# Mutating a minibinder against a rosid WD40-repeat protein

The target is a rosid protein of the WD40-repeat-containing domain superfamily, possibly a single domain of it.

Target sequence: MRRGRDVLTQKDGRDPSHSGLKWSTKGKVENLAWDPHSEHSFVASLKDGTVKSFDIRAADLSPSFTFHANDGEVSSISYNIHAPNLLAMGSADESVKLWDLSNNQPSWIARHLPNAGIVFSVSFSADCPFLLDVGGSEGKLKVWDTLSDTGVSRRYGSNRP

Starting minibinder: EERLKRKVDEVIVPLKDGDPVLLIFSYIVLRDGIKIFFKISYKGKTYSLSLLAKLSSPDIEVDLNKVIKILMKR

Predicted complex (target, then binder):
């Protein structure tokens, strides 16, 4: 992952320059996440709160879609492994937001204030697919049951026993 | 399957002194709640613990400053 640049290359800290692919983001990249339901798709969150989706098969290397997800930095993003197109994001404004990226038409589902301070890290659980682990400032850890949100439960409620 | 091939939940939490705690989570769903297993990595040491929680609340809260303080006294 390459942060703070207008151009994306392959992540992992080793430069696989032999791949040669570059995606223009037109803004500094803060986070990347591969879509667990599409081996060819990833999203990049930018410093200005913009999120861009890319498909590596696209000939012109331009985004599949772009949307304004947050009014400021997105500190962490995580795809849901069970529910396609469900993306969580954490913010320095102390919020966690959920988005549905279905059909390349992002829909805002929820905004949650976990009372964990600045949100540094979010991660959806693989074991309990709608539990979100939220790492906050000053040693605060929250586990949020996203199905407790009405917007989430209306869309995904059949996935909870 | 090999442990390194499993996807696990990872969260990094800075303590009040700024030092990071890395947490790895596993969950077991129960009839009346969930059992959460933590593998905690802090200052080169690894700890394991579990917590039983009800799903009637939207949030489960843990203060890692307190947890680490207790674990380091062992």
């Amino acid at each position: 992952m390459r942060r703070g640049r207008d151009v994306l290359t392959q992540k992992d800290g080793r430069d696989p320059s032999h791949s040669g692919l570059k995606w223009s983001t037109k803004g500094k990249v803060e986070n990347l996440a591969w879509d667990p339901h599409s081996e060819h798709s990833f999203v990049a969150s930018l410093k200005d709160g913009t999120v861009k989706s890319f498909d590596i098969r696209a000939a012109d290397l331009s985004p599949s879609f772009t949307f304004h997800a947050n009014d400021g930095e997105v500190s962490s993003i995580s795809y849901n492994i069970h529910a396609p197109n469900l993306l969580a994001m954490g913010s320095a404004d102390e919020s966690v937001k959920l988005w549905d990226l279905s059909n390349n038409q992002p829909s805002w589902i929820a905004r949650h204030l976990p009372n964990a301070g600045i949100v540094f890290s979010v991660s959806f659980s693989a074991d309990c697919p709608f539990l979100l682990d939220v790492g906050g400032s000053e040693g605060k850890l929250k586990v949020w049951d996203t199905l407790s949100d009405t917007g989430v439960s209306r869309r995904y409620g059949s996935n909870r026993p | 399957e090999e442990r390194l091939k499993r996807k696990v939940d990872e969260v990094i939490v800075p303590l009040k002194d700024g030092d990071p705690v890395l947490l790895i989570f596993s969950y077991i769903v129960l009839r009346d709640g969930i059992k959460i297993f933590f593998k905690i990595s802090y200052k080169g040491k690894t700890y394991s613990l579990s917590l039983l929680a009800k799903l009637s609340s939207p949030d489960i809260e843990v203060d890692l400053n307190k947890v680490i303080k207790i674990l380091m006294k062992r």

All structures and binding outcomes here were computed rather than measured.

## E61L + D63E

Predicted affinity decreased with E61L + D63E, so the starting design remained the reference. Both positions lie in the binder's fifth strand, where one mutation removed a negative charge and the other lengthened an acidic side chain. Neither design could be placed reliably on the target, so no contacts explain the decline.

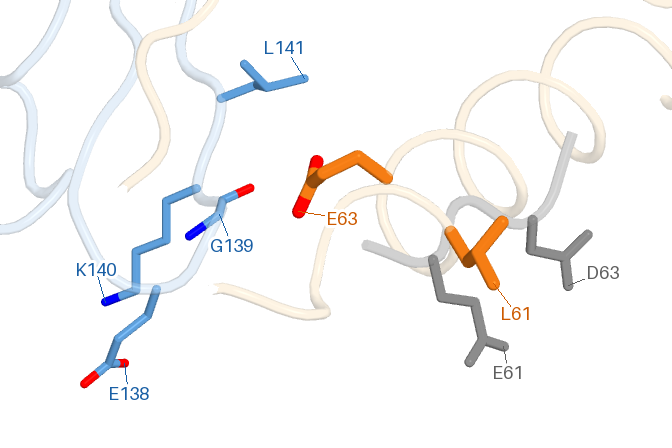
E61L + D63E near target E138, G139, K140 and L141, with the old binder overlaid on the new pose (old side chains gray, new ones orange, target blue). Dashes in these pictures mark polar contacts in a single prediction; only those that persist from model to model count as bonds in the text.

## F25V + D59N

F25V + D59N brought a large increase in predicted affinity and became the reference. The binder now had a defined binding mode: V25, in its second strand, rested against target D133, while N59, in the fifth, grazed target V143 and W144. Less bulk at 25 may have let the surfaces meet, and losing the charge at 59 may have helped, but neither mutation was tested alone.

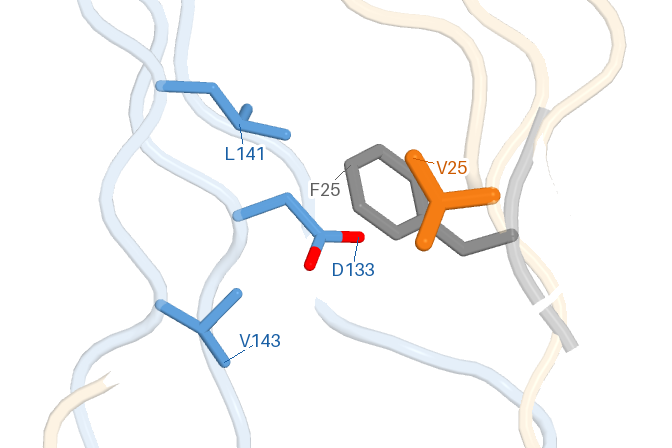
F25V beside target D133, L141 and V143.

## I12P + S26A

With I12P + S26A, predicted affinity decreased sharply, and the pair was dropped. The backbone of I12, in the binder's first strand, had hydrogen-bonded to target S121, while binder S26 only brushed target D127. The variant had no dependable placement. Proline lacks an amide hydrogen and fits strands poorly, making it the likelier cause.

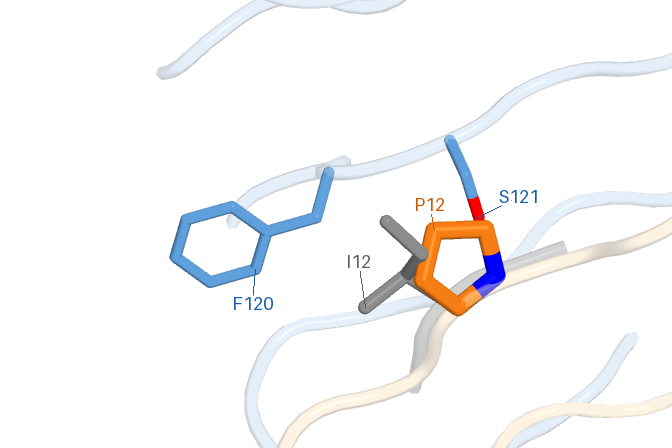
I12P next to target F120 and S121.

## S26I + V62Q

S26I + V62Q also caused a large decrease in predicted affinity, leaving the reference unchanged. V62, in the binder's fifth strand, had both paired with the backbone of target L141 and made nonpolar contact with it. Polar glutamine probably suited that spot less well, and the binding mode became uncertain. Still, both replacements of binder S26 accompanied large losses, so that serine may matter too.

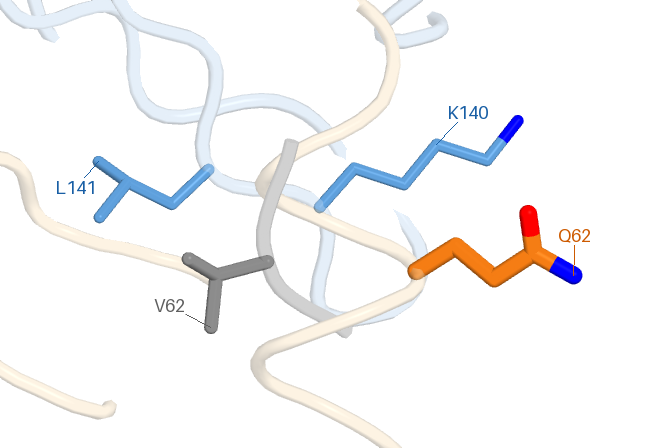
V62Q near target K140 and L141, with the variant overlaid on the earlier pose.

## R3D + D63T

Predicted affinity decreased steeply for R3D + D63T, which was discarded. Binder R3, in a loop, had no persistent target contact, and binder D63 only skimmed target G139. Such slight contacts do not explain why the variant could no longer be positioned reliably.

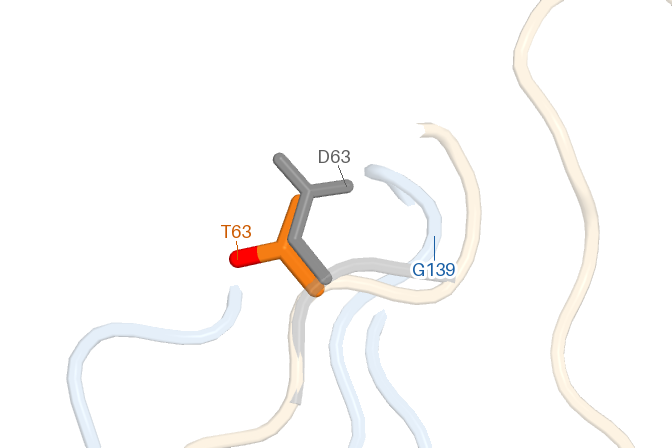
D63T beside target G139.

## V13Q + L15V

The variant V13Q + L15V showed a large decrease in predicted affinity and was set aside. In the binder's first strand, V13 had nestled against target G139 and K140, with L15 lightly touching target E138 and G139. No clear binding mode survived. A polar group at 13 may fit poorly against that stretch, though the shorter side chain at 15 could also be responsible.

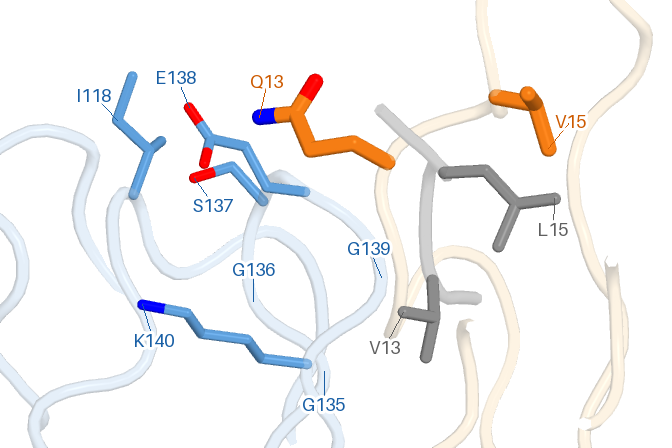
V13Q + L15V near target G135 through K140, with the variant overlaid on the earlier pose.

## L15R + L64N

For L15R + L64N, predicted affinity again decreased greatly, and the reference stood. L64, in the binder's helix, had leaned on target G139 and shared a backbone hydrogen bond with it, near the light contacts of binder L15. The variant's placement was unresolved. Making both leucines polar may have removed nonpolar support for this target loop or destabilized the binder itself.

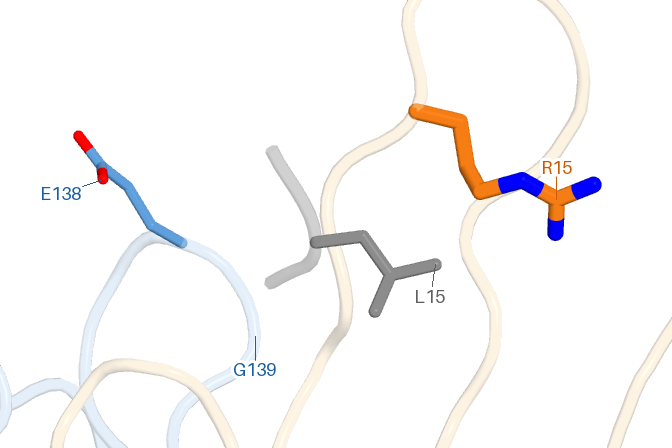
L15R near target E138 and G139, with the variant overlaid on the earlier pose.

## E10S + N65Y

A large decrease in predicted affinity followed E10S + N65Y, so neither mutation was kept. E10, in the binder's first strand, had only marginal contact with target S121 and S123, whereas N65, in the helix, hydrogen-bonded to the backbone of target E138. The variant had no trustworthy binding mode. Bulky tyrosine probably could not reproduce the short amide's bond.

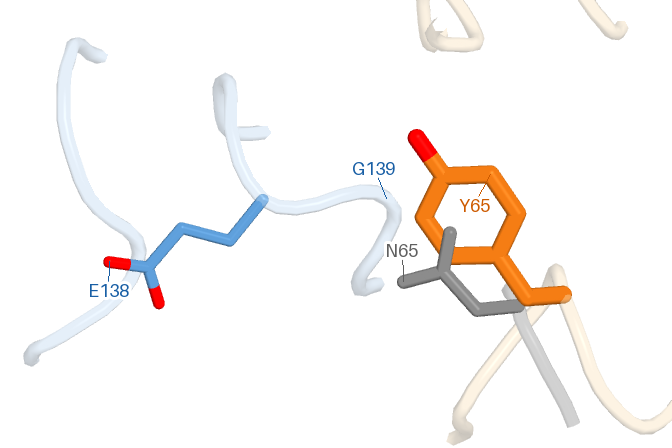
N65Y beside target E138 and G139.

## I12R + P14R

I12R + P14R increased predicted affinity and became the new reference. In the binder's first strand, R12 kept the backbone bond to target S121 and added a hydrogen bond to the backbone of target F120. R14 lay against F120 as proline had, while its backbone partners changed from target E138 and G139 to G136 and G139.

Elsewhere, binder E61 settled against target K140, and binder L64 lost its packing with target G139. Arginine's reach and hydrogen-bond donors plausibly helped, as might restoring an amide hydrogen at 14, but the two contributions cannot be separated.

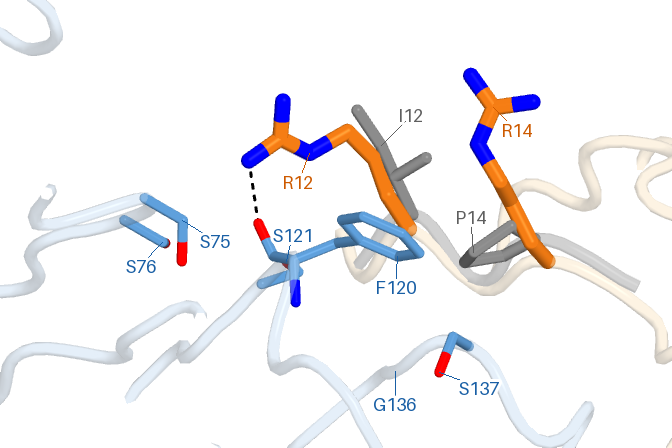
I12R + P14R among target S75, S76, F120, S121, G136 and S137.

## I34V + E61I

Predicted affinity was essentially unchanged by I34V + E61I, which was not adopted. In the binder's third strand, V34 lost isoleucine's faint contact with target L131. Binder E61 had formed salt bridges with target K140 and K142, whereas I61 merely rested on K142.

The binder also shifted, bringing its V13 against target L141 while its L23 and V62 lost packing there. The rearrangement may have offset the missing salt bridges, which did not appear essential.

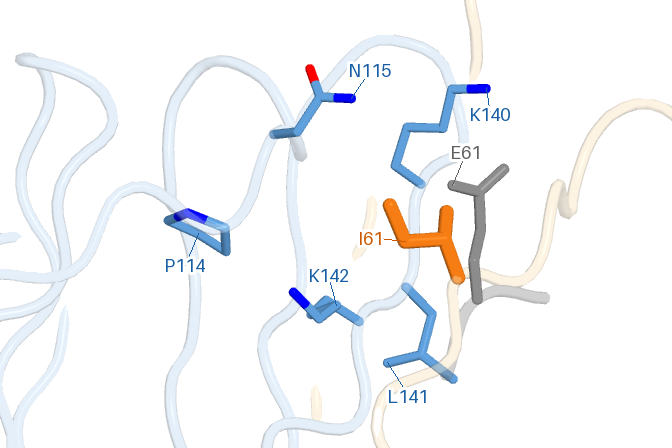
E61I near target K140, L141 and K142.

## P58G + I60A

Predicted affinity increased with P58G + I60A, making this variant the reference. G58, in a binder loop, retained the backbone bond to target D145. A60, in the fifth strand, retained the one to target V143 but gave up isoleucine's packing there.

Binder I34 now met V143 instead, binder V29 reached target C128, and binder N59 hydrogen-bonded to target H112. Binder V25 drew back from target D133, and binder Y27 lost packing with target D127 and C128. The smaller residues may together have let the binder reseat with its strand pairing intact.

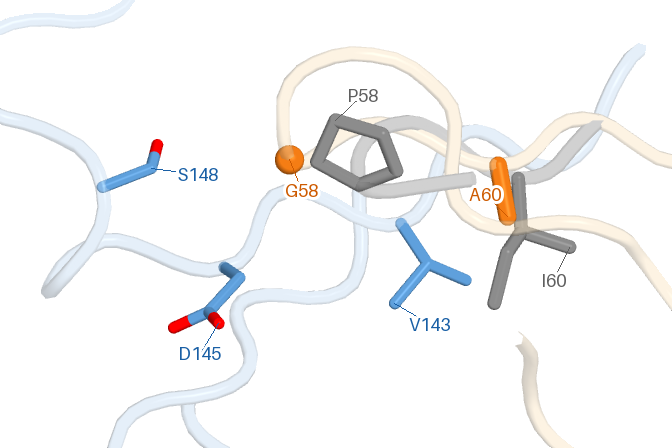
P58G + I60A beside target V143, D145 and S148.

## K7L + V25W

K7L + V25W decreased predicted affinity and was not carried forward. In a binder loop, L7 brushed target A126, where lysine had made no lasting contact. Binder W25 traded valine's light contacts with target D133 and L141 for one with D127.

Binder L23, Y27 and V29 lost packing with target L141, D133 and C128, respectively, although binder V62 regained it with L141. Tryptophan's bulk may have displaced the second strand, consistent with the earlier gain when F25 was replaced.

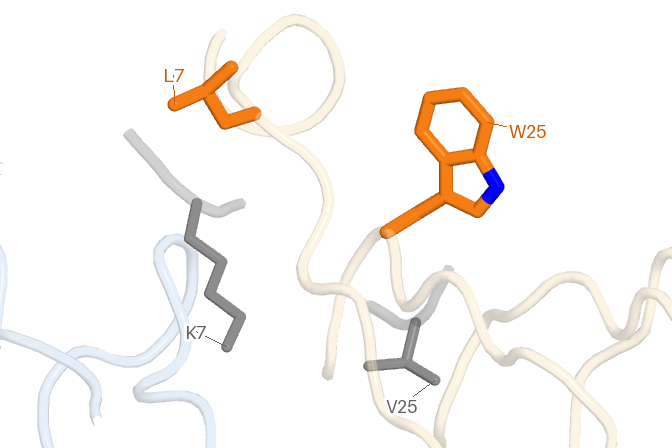
K7L + V25W with the old binder overlaid on the new pose and no target residue close enough to draw.

## D9V + V29E

D9V + V29E left predicted affinity about level, and the reference was retained. D9, in a binder loop, had hydrogen-bonded to target S125 and the A126 backbone, but sat near the like-charged target D133. V9 instead lay against target S123 and S125, and binder E10 gained a backbone bond to S123. Binder E29 only grazed target C128, where valine had fitted more closely. Relief of repulsion may have balanced the lost contacts.

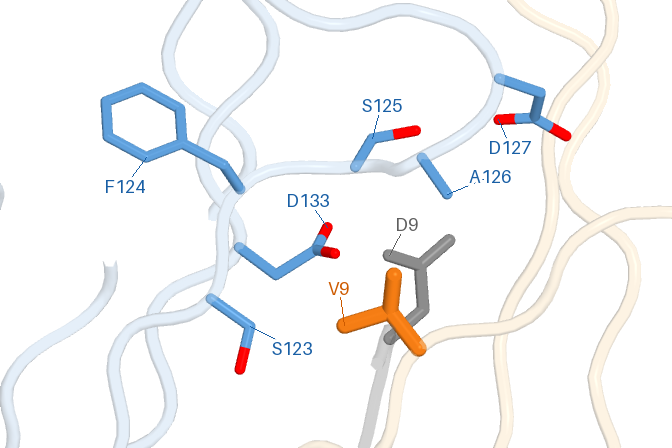
D9V near target S123 through D127 and D133.

## K7N + S50I

No appreciable change in predicted affinity came from K7N + S50I, so it was passed over. Binder N7 gained contact with target A126, apparently to little benefit. Position 50, in the binder's fourth strand, made no sustained target contact as either residue.

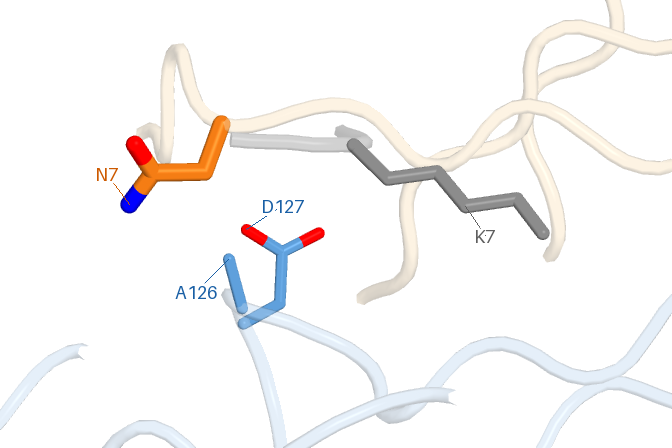
K7N near target A126 and D127, with the old binder overlaid on the new pose.

## K7N + V13M

With K7N + V13M, predicted affinity held roughly steady, and the reference stayed. Binder N7 only skimmed target A126. Binder M13 kept valine's contacts with target G139 and K140 and extended to G135 and L141, while binder D63 came against K140. The site seemed to accept a longer nonpolar side chain without rewarding it.

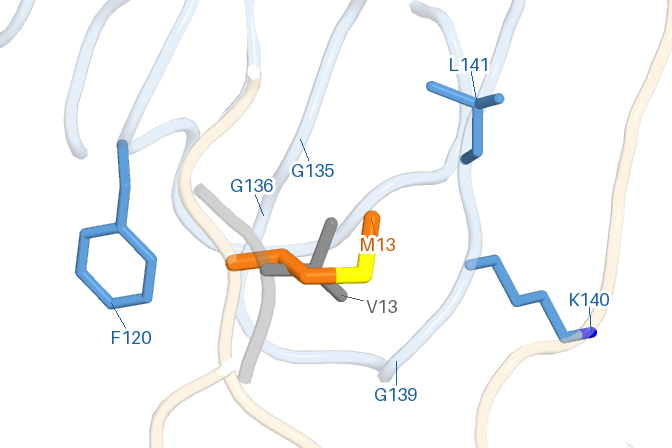
V13M among target G135, G139, K140 and L141.

## V11A + I36L

V11A + I36L made little difference to predicted affinity and was not kept. In the binder's first strand, V11 had sat against target D133 and L141, but A11 only brushed target S121 and L141. Binder L36 added a faint contact with target V143 to the one with L141.

Binder R12 and V13 gained packing with target F120 and G135, respectively. This perhaps compensated for binder D9 losing its bond to target A126 and binder L23 leaving target L141.

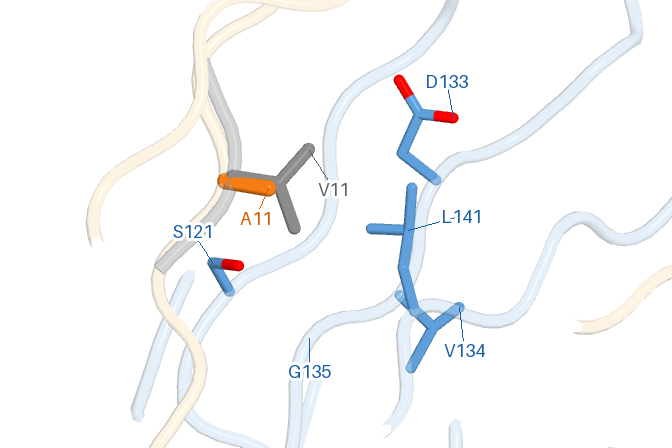
V11A near target S121, D133, G135 and L141.

## What the target wants from a binder

The best design carried F25V + D59N + I12R + P14R + P58G + I60A. Its predicted affinity was far above that of the start, and its interface was modelled with confidence.

Final sequence: EERLKRKVDEVRVRLKDGDPVLLIVSYIVLRDGIKIFFKISYKGKTYSLSLLAKLSSGNAEVDLNKVIKILMKR

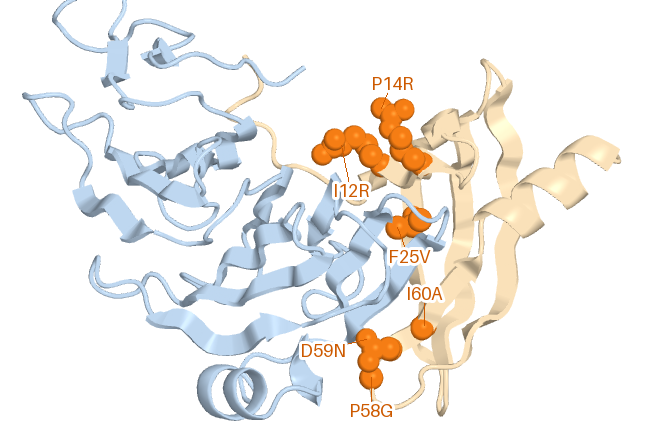
The whole final complex, with the target pale blue, the binder pale orange and side chains that differ from the start as orange spheres.

The predictions favor backbone pairing as the foundation: binder G58, A60, V62, L64 and N65 bonded along target D145, V143, L141 and G139, while binder R12 and R14 bonded to target S121, G136 and G139. Small residues at binder 58 and 60 and arginines at 12 and 14 were favored, each as a pair.

Nonpolar binder side chains covered target L141 (V11, L23, F38), V143 (Y27, I34) and the G139–K140 stretch (valine or methionine at 13). Among the binder's polar groups, Y27 bonded to target D133, N59 to target H112 and N65 to the target E138 backbone. Binder D9 and E61 appeared replaceable.

The predictions argue against proline at binder 12, large aromatics at 25 or 65, and polar residues at 13, 62 or 64, and they suggest caution in changing binder L15, S26 or D63. Because every mutation was tested with a partner, these preferences remain inferences.